Notebook: single swaps in a nanobody against a Lactobacillus thioredoxin

The surface under study is one face of thioredoxin, a small protein that reduces disulfide bonds in other proteins. The nanobody covers a loop and the neighboring strands, a mostly greasy patch with a lysine and a few polar groups at its margins. Every structure and every change in binding described here is computed, not measured at the bench.

Target, thioredoxin from Lactobacillus (possibly one domain of it): MNAKKADHLFTKKDRKDRYLYIGRPTCYYCRQYSPVLKDFSKLIKHKLYYLDVSASSKNDSYAFDVLQIPGTPTVMRINNGDVANAWVGGGKSASELYSFLKNN
Starting nanobody: QVQLQESGGGLVQPGGSLRLSCAASGSISSNDIVGWYRQAPGKQREPVAISHSAREIQYAEPVKGRFTISRDNAQNKVYLQMNSLKPEDTAVYYCWLFSISLSKFSWGQGTQVTVSS

Structure prediction before any mutation:
Amino acid sequence: MNAKKADHLFTKKDRKDRYLYIGRPTCYYCRQYSPVLKDFSKLIKHKLYYLDVSASSKNDSYAFDVLQIPGTPTVMRINNGDVANAWVGGGKSASELYSFLKNN
Amino acid sequence: QVQLQESGGGLVQPGGSLRLSCAASGSISSNDIVGWYRQAPGKQREPVAISHSAREIQYAEPVKGRFTISRDNAQNKVYLQMNSLKPEDTAVYYCWLFSISLSKFSWGQGTQVTVSS
Repeated sequence: MNAKKADHLFTKKDRKDRYLYIGRPTCYYCRQYSPVLKDFSKLIKHKLYYLDVSASSKNDSYAFDVLQIPGTPTVMRINNGDVANAWVGGGKSASELYSFLKNN
Repeated sequence: QVQLQESGGGLVQPGGSLRLSCAASGSISSNDIVGWYRQAPGKQREPVAISHSAREIQYAEPVKGRFTISRDNAQNKVYLQMNSLKPEDTAVYYCWLFSISLSKFSWGQGTQVTVSS
């Protein structure tokens, strides 16, 4: 997805959880985390949104300048227009990641 | 907006130690996420230490056993104790925070660490 579509996730005020993965294909930790994120997407039973910061300068600027994430990979739970929780870095299993992001 | 300011960087010989401090302008709660990233010249930012809670701490493999992240929520500070420093640890070190209450990430300005004989 692009930055504009990612920004739309923050316009939703319906109090439903949405999950955004921010990464890049050349990131070592992102590549190691890809199998975990496939399993994670099954646990959330909804679409896992993906913003590739390498796909354009607009994606990069949105992630690092607007959202101000510290680096990739980052997975965030978005609810009611806000980042409700986030996990930075890899290293969690899919179930651990889901449990952490749901529990704020 | 929480503002972060790092201190404690400098020049140190291999095998030496440094303690980085990060002062936050606002409250740090126990649920906030804090961490340190570093960037060496010509390289991408890489994670160093991440504290997703007081009990959820993760270190990058090159620094395990040598670096310790800690926080003092009463004083709104985050620390990075760096021991057994190597030339490969030379970088600008950035403190960062995700404030749960503000739903915002914040970055510090960076502090230079140089490990050289």

Numbering runs sequentially along each chain and does not follow an antibody scheme. In the starting model, the third binder loop (CDR3) supplies Trp96 against the target's Pro70 and Val88, Phe98 against Val83 and Asn85, and Phe105 across the patch from Gln68 to Val88. From CDR2, the binder's His52 meets the target's Trp87, Val88 and Phe100, while Glu56 forms a salt bridge with Lys92. Each mutant carries one swap and is compared with the reference, the best design so far.

Trial 1. The swap is Phe98→Thr, in CDR3. The mutant is strongly disfavored by the calculation, and the reference stays as it is. Phe98 lies against the target's Val83 and Asn85; Thr98 has no reliably placed contact. Threonine is smaller and more polar, so it probably gives this greasy spot too little to hold.

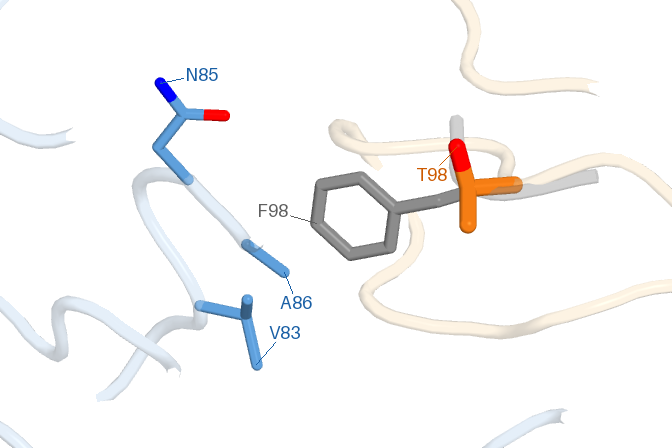
Close-up of Phe98→Thr near the target's Val83, Asn85 and Ala86, with the old side chain gray, the new one orange and the target's residues blue. These views use one predicted model apiece and draw its polar contacts as dashes; the description keeps to bonds found in a majority of the models.

Trial 2. Trp96→His changes another CDR3 residue. This mutant is more likely to bind, by the model, and becomes the new reference. Trp96 rests on the target's Pro70 and Val88; His96 keeps Pro70 and adds a side-chain hydrogen bond to the backbone of Gln68. Contacts from the binder's Arg45, Ile50 and Phe105 to the target's Phe64, Val88 and Val88, respectively, are lost. The new polar bond may outweigh them.

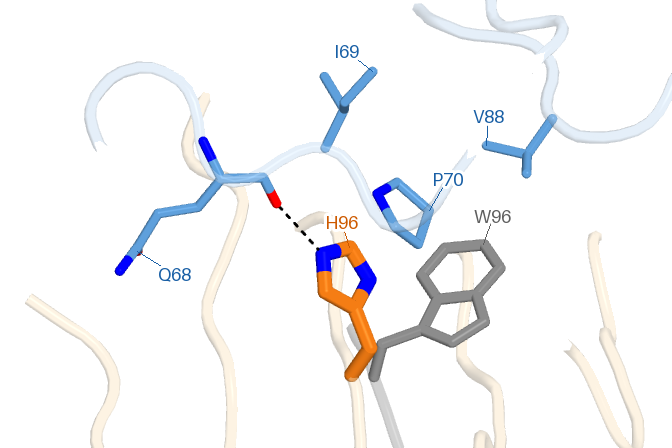
Close-up of Trp96→His near the target's Gln68, Ile69, Pro70 and Val88.

Trial 3. In CDR2, the swap is Glu56→Asp. The calculation neither favors nor disfavors it clearly, so the reference is kept. Both side chains touch the target's Trp87 and form a salt bridge with its Lys92. The shared negative charge probably explains the near tie; a new contact between the binder's Ile100 and the target's Asn104 makes no clear difference.

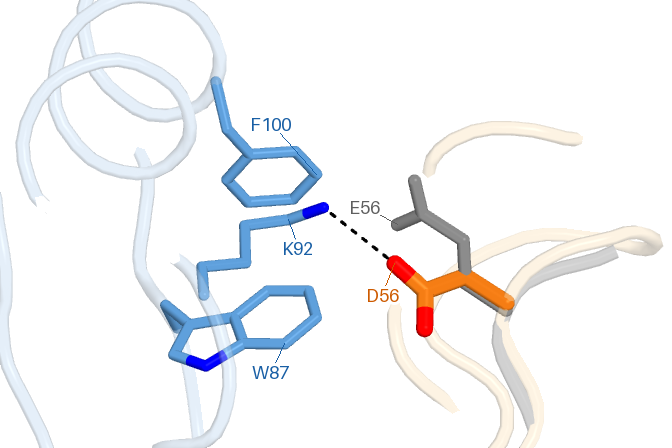
Close-up of Glu56→Asp near the target's Trp87, Lys92 and Phe100.

Trial 4. His52→Tyr is also in CDR2. The mutant is far less likely to bind, by the model, and is dropped. His52 lies on the target's Trp87 and Val88 and hydrogen-bonds to the backbone of Val88. Tyr52 keeps that bond and the Trp87 contact, trading the packing on Val88 for packing on Phe100. So modest a change in contacts does not explain so large a loss.

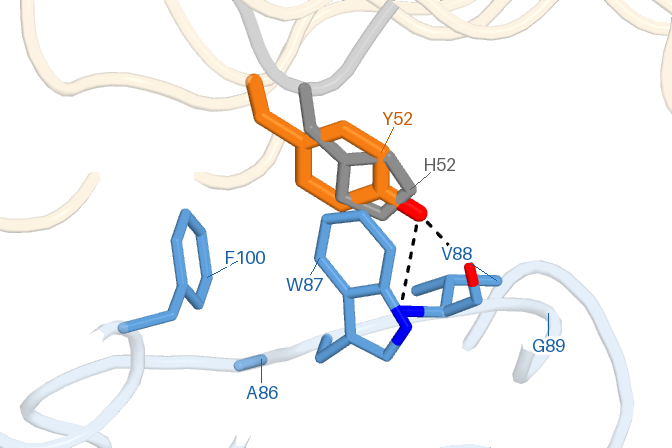
Close-up of His52→Tyr near the target's Ala86, Trp87, Val88, Gly89 and Phe100.

Trial 5. Ile33→Tyr is a swap in the first binder loop, CDR1. It is heavily disfavored by the calculation, leaving the reference unchanged. Ile33 sits on the target's Ala86, whereas Tyr33 is not placed with any confidence. Tyrosine is larger and carries a polar hydroxyl, which may suit this spot poorly.

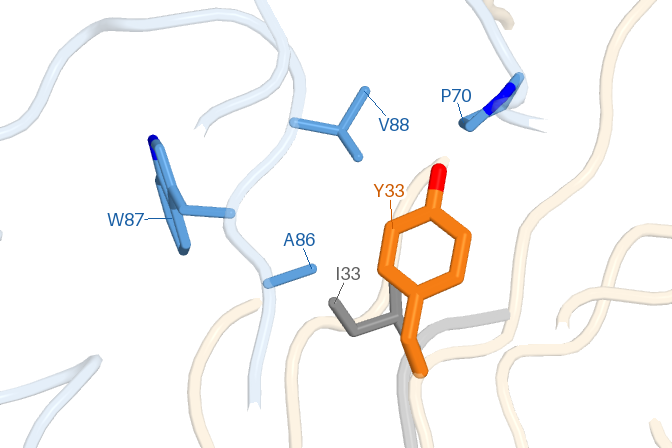
Close-up of Ile33→Tyr near the target's Pro70, Ala86, Trp87 and Val88.

Trial 6. The swap Ser103→Gly removes a small polar side chain from CDR3. The calculation favors this mutant, which becomes the new reference. Ser103 touches the target's Asp82 and hydrogen-bonds to the backbone of Val83; Gly103 only grazes Val83. Elsewhere, the binder's Ile100 gains a contact with the target's Asn104. The local contacts shrink, so they do not account for the gain; glycine's small size and flexibility may help the loop settle.

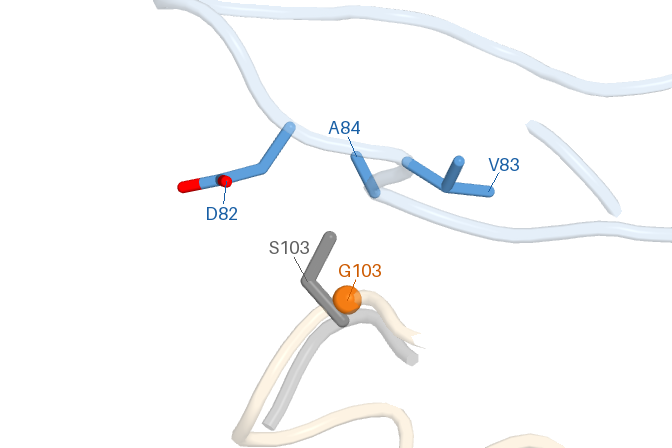
Close-up of Ser103→Gly near the target's Asp82, Val83 and Ala84.

Trial 7. Arg55→Lys exchanges one positive side chain for another in CDR2. By the model, the mutant is about as likely to bind as the reference, which stays. Neither Arg55 nor Lys55 holds a lasting contact with the target. With charge preserved and no firm partner, little change is unsurprising.

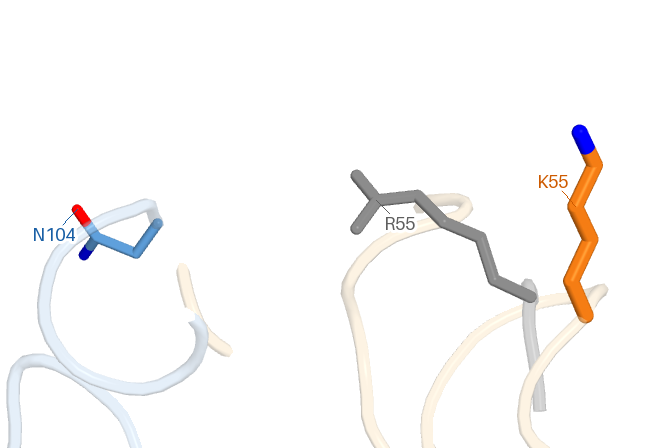
Close-up of Arg55→Lys near the target's Asn104.

Trial 8. Next is Ser106→Thr, near the end of CDR3. The calculation shows no clear preference, and the swap is not carried forward. Both side chains only skim the target's Gln68. Threonine adds a single methyl group while keeping the hydroxyl, probably too little to matter at such a light contact.

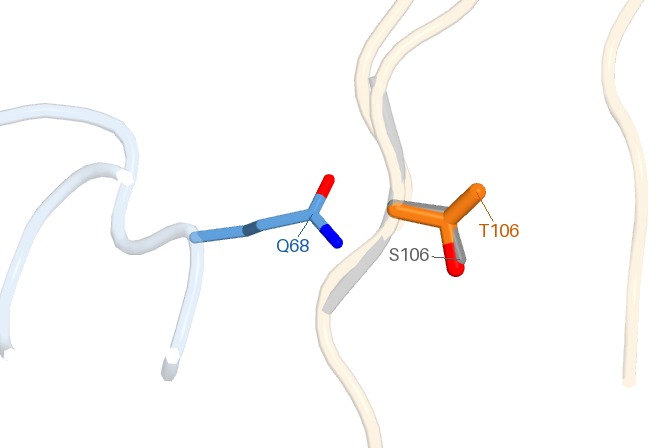
Close-up of Ser106→Thr near the target's Gln68.

Trial 9. Gly103→Arg places a long, charged side chain in CDR3. The mutant is less likely to bind, by the model, so Gly103 remains. Arg103 reaches the target's Asp82, Val83 and Ala84, far more than glycine's faint touch on Val83, but the contact between the binder's Ile100 and the target's Asn104 disappears. More contact does not bring a better prediction here; the bulk of arginine may be the cost.

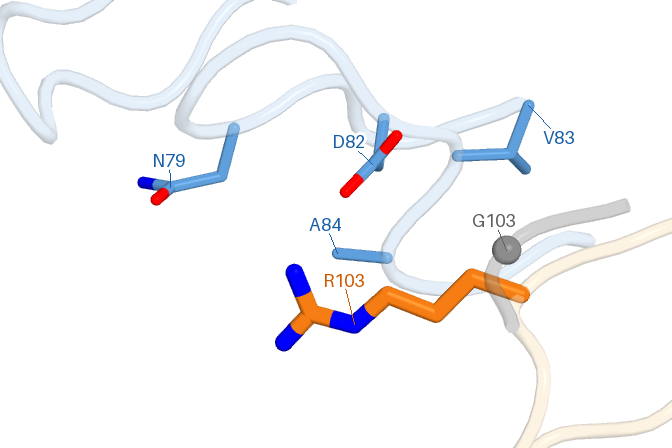
Close-up of Gly103→Arg near the target's Asn79, Asp82, Val83 and Ala84.

Trial 10. Glu56→Asp returns, now on a reference that carries Gly103. Again the calculation sees roughly a tie, and Glu56 is retained. Each acid packs against the target's Trp87 and pairs with Lys92. The shorter aspartate evidently still keeps the charge pairing within reach in the model.

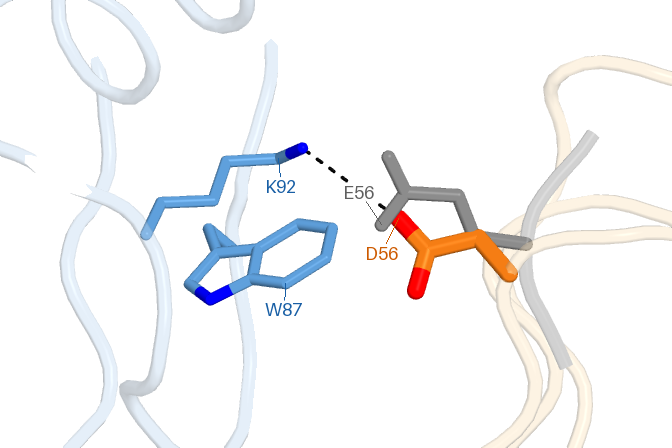
Close-up of Glu56→Asp near the target's Trp87 and Lys92.

Trial 11. The swap is Gly103→Pro. This mutant is strongly disfavored by the calculation and goes no further. Gly103 lightly touches the target's Val83, but Pro103 has no dependable position against it. Proline is rigid where glycine is flexible, so the loop may be unable to take the shape it needs.

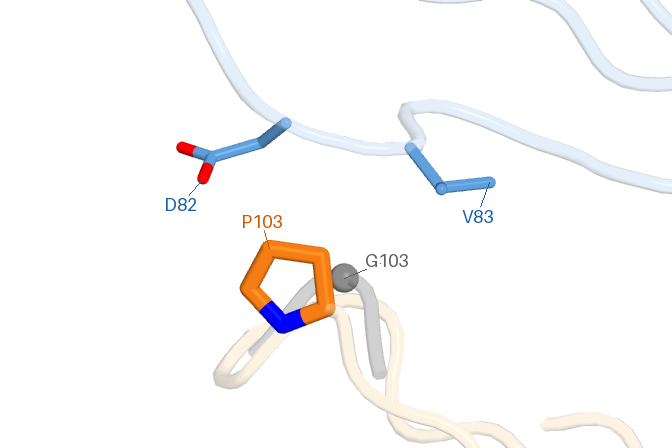
Close-up of Gly103→Pro near the target's Asp82 and Val83.

Trial 12. Gln58→Tyr is in CDR2. It is less likely to bind, by the model, and the reference holds. Gln58 makes slight contacts with the target's Trp87, Val88 and Gly90; Tyr58 settles on none of them. A backbone-to-backbone hydrogen bond appears between the binder's Gly103 and the target's Val83, without rescuing the prediction. The larger aromatic ring may simply fit less well at this edge.

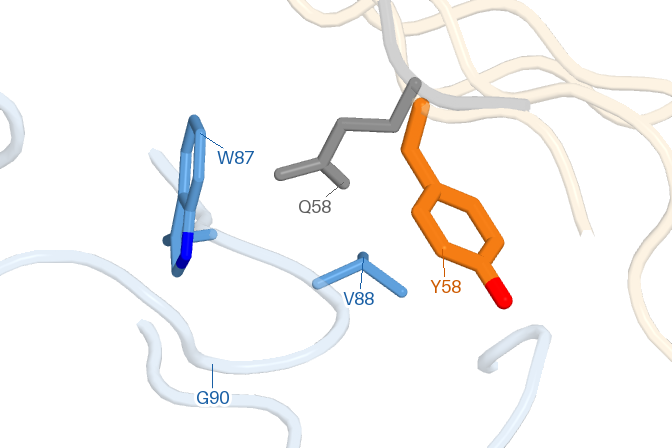
Close-up of Gln58→Tyr near the target's Trp87, Val88 and Gly90.

Trial 13. His52→Asp puts a negative charge in CDR2. The calculation disfavors the mutant by a wide margin, and His52 stays. His52 packs against the target's Trp87 and Val88 and bonds to the latter's backbone; Asp52 has no trustworthy placement. Aspartate is small, charged and not aromatic, a likely poor match for these two greasy neighbors.

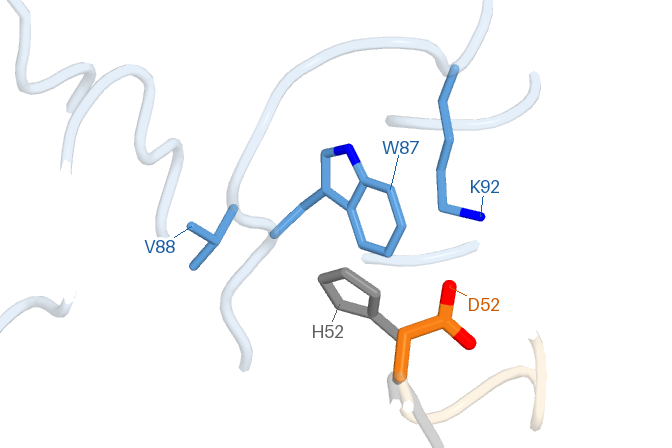
Close-up of His52→Asp near the target's Trp87, Val88 and Lys92.

Trial 14. Ile50→Thr, another CDR2 swap, follows. The mutant is less likely to bind, by the model, and is set aside. Ile50 only lightly meets the target's Val88, and Thr50 loses even that. Threonine's smaller, more polar side chain probably offers less to a greasy valine.

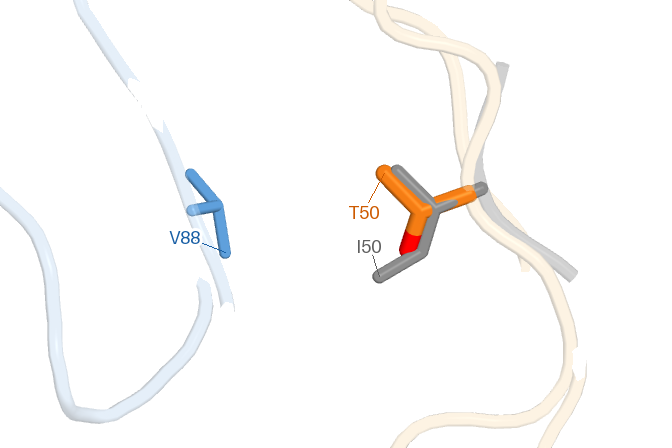
Close-up of Ile50→Thr near the target's Val88.

Trial 15. At a position seen earlier, the swap is Phe98→Leu. It is strongly favored by the calculation and becomes the new reference. Leu98 keeps both of phenylalanine's contacts, the target's Val83 and Asn85. Around it, the binder's Ile50 packs on Val88, Gln58 on Trp87, and the Gly103 backbone hydrogen-bonds to that of Val83; Ile100 loses Asn104 and Phe105 loses Pro70. Leucine is smaller than phenylalanine yet still greasy, which may let the surrounding contacts fit better.

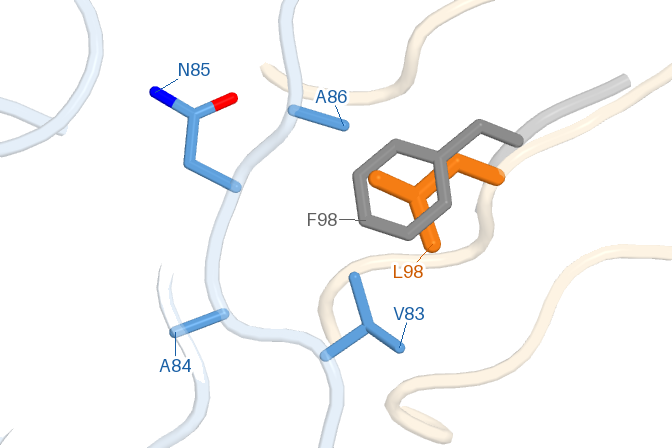
Close-up of Phe98→Leu near the target's Val83, Ala84, Asn85 and Ala86.

Trial 16. Leu102→Tyr changes a CDR3 side chain at the margin. The calculation rates the mutant level with the reference, which is kept. Leucine and tyrosine alike make only a passing contact with the target's Asp82, so even a marked change in size and polarity has little to act on.

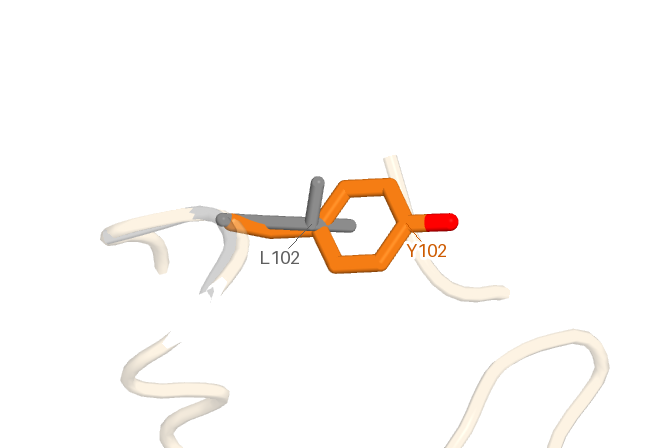
Close-up of Leu102→Tyr, with no target residue close enough to be drawn.

Trial 17. The swap His96→Phe returns to CDR3. By the model, this mutant is less likely to bind, and His96 remains. Phe96 still packs on the target's Pro70 but loses the side-chain hydrogen bond to the backbone of Gln68. The binder's Trp107 now bonds to that backbone, and Arg45 to that of Pro70, while Phe105 gains Pro70 but gives up Leu67 and Met76, and Leu98 gives up Asn85. Phenylalanine cannot replace histidine's polar bond, a plausible part of the loss.

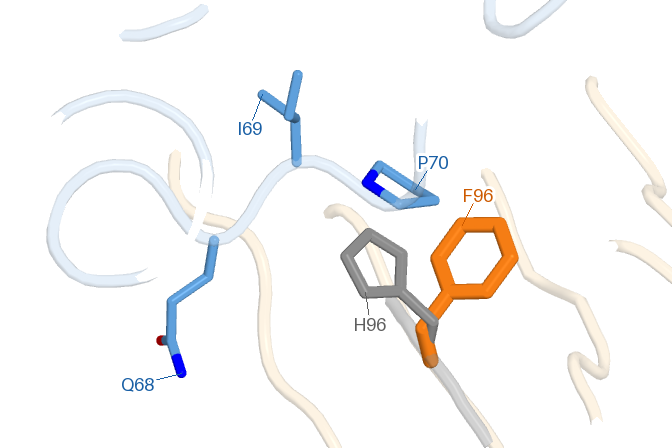
Close-up of His96→Phe near the target's Gln68, Ile69 and Pro70.

Trial 18. His96→Glu tests an acid at the same site. The mutant is strongly disfavored by the calculation, so the reference stands. Glu96 keeps the target's Pro70 but not the bond to Gln68, which the binder's Trp107 makes instead. Gln58 gains a bond to the backbone of Gly90, and Phe105 gains Pro70 while losing Leu67, Met76 and Val83. A negative charge beside a greasy proline is probably unwelcome.

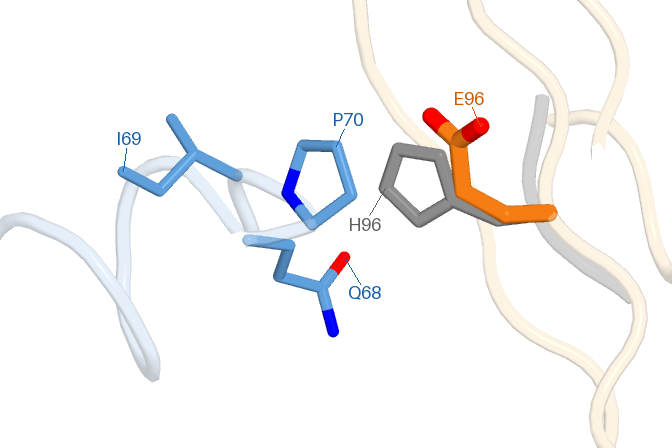
Close-up of His96→Glu near the target's Gln68, Ile69 and Pro70.

The overall best design carries Trp96→His, Ser103→Gly and Phe98→Leu, and is far more likely to bind than the starting nanobody, by the model.

Final nanobody: QVQLQESGGGLVQPGGSLRLSCAASGSISSNDIVGWYRQAPGKQREPVAISHSAREIQYAEPVKGRFTISRDNAQNKVYLQMNSLKPEDTAVYYCHLLSISLGKFSWGQGTQVTVSS

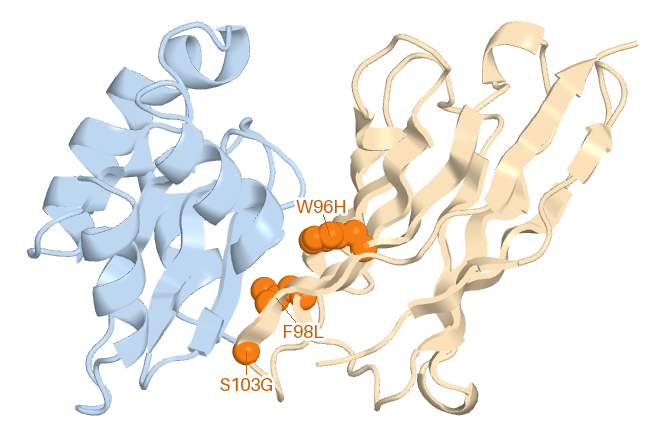
The whole final complex, with the target pale blue, the binder pale orange and the side chains that differ from the start shown as orange spheres.

What this target wants from a binder, as far as the predictions favor anything, is a greasy core with a few well-placed polar bonds. At binder position 98, facing the target's Val83 and Asn85, they favor leucine over phenylalanine, and either over threonine. At 96, beside Pro70 and Gln68, histidine is preferred to tryptophan, phenylalanine and especially glutamate: packing on the proline alone is not enough.

Position 103, near Val83, favors glycine; serine and arginine are predicted to be worse despite touching more, and proline worse still. Histidine at 52 is worth keeping against Trp87 and Val88, since both tyrosine and aspartate are predicted to cost a great deal, the former for unclear reasons. Isoleucine is the better choice at 33 and 50, and glutamine at 58, though each rests on a single comparison. At 56, either acid can pair with Lys92.

Phe105 and Trp107 also cover much of the patch in the final model, but they were never varied, so their importance is inferred from contacts alone. Positions 55, 102 and 106 appear tolerant of the one swap tried at each. The predictions advise against polar or charged replacements in the greasy center, rigidity at 103, and judging a swap by its number of contacts.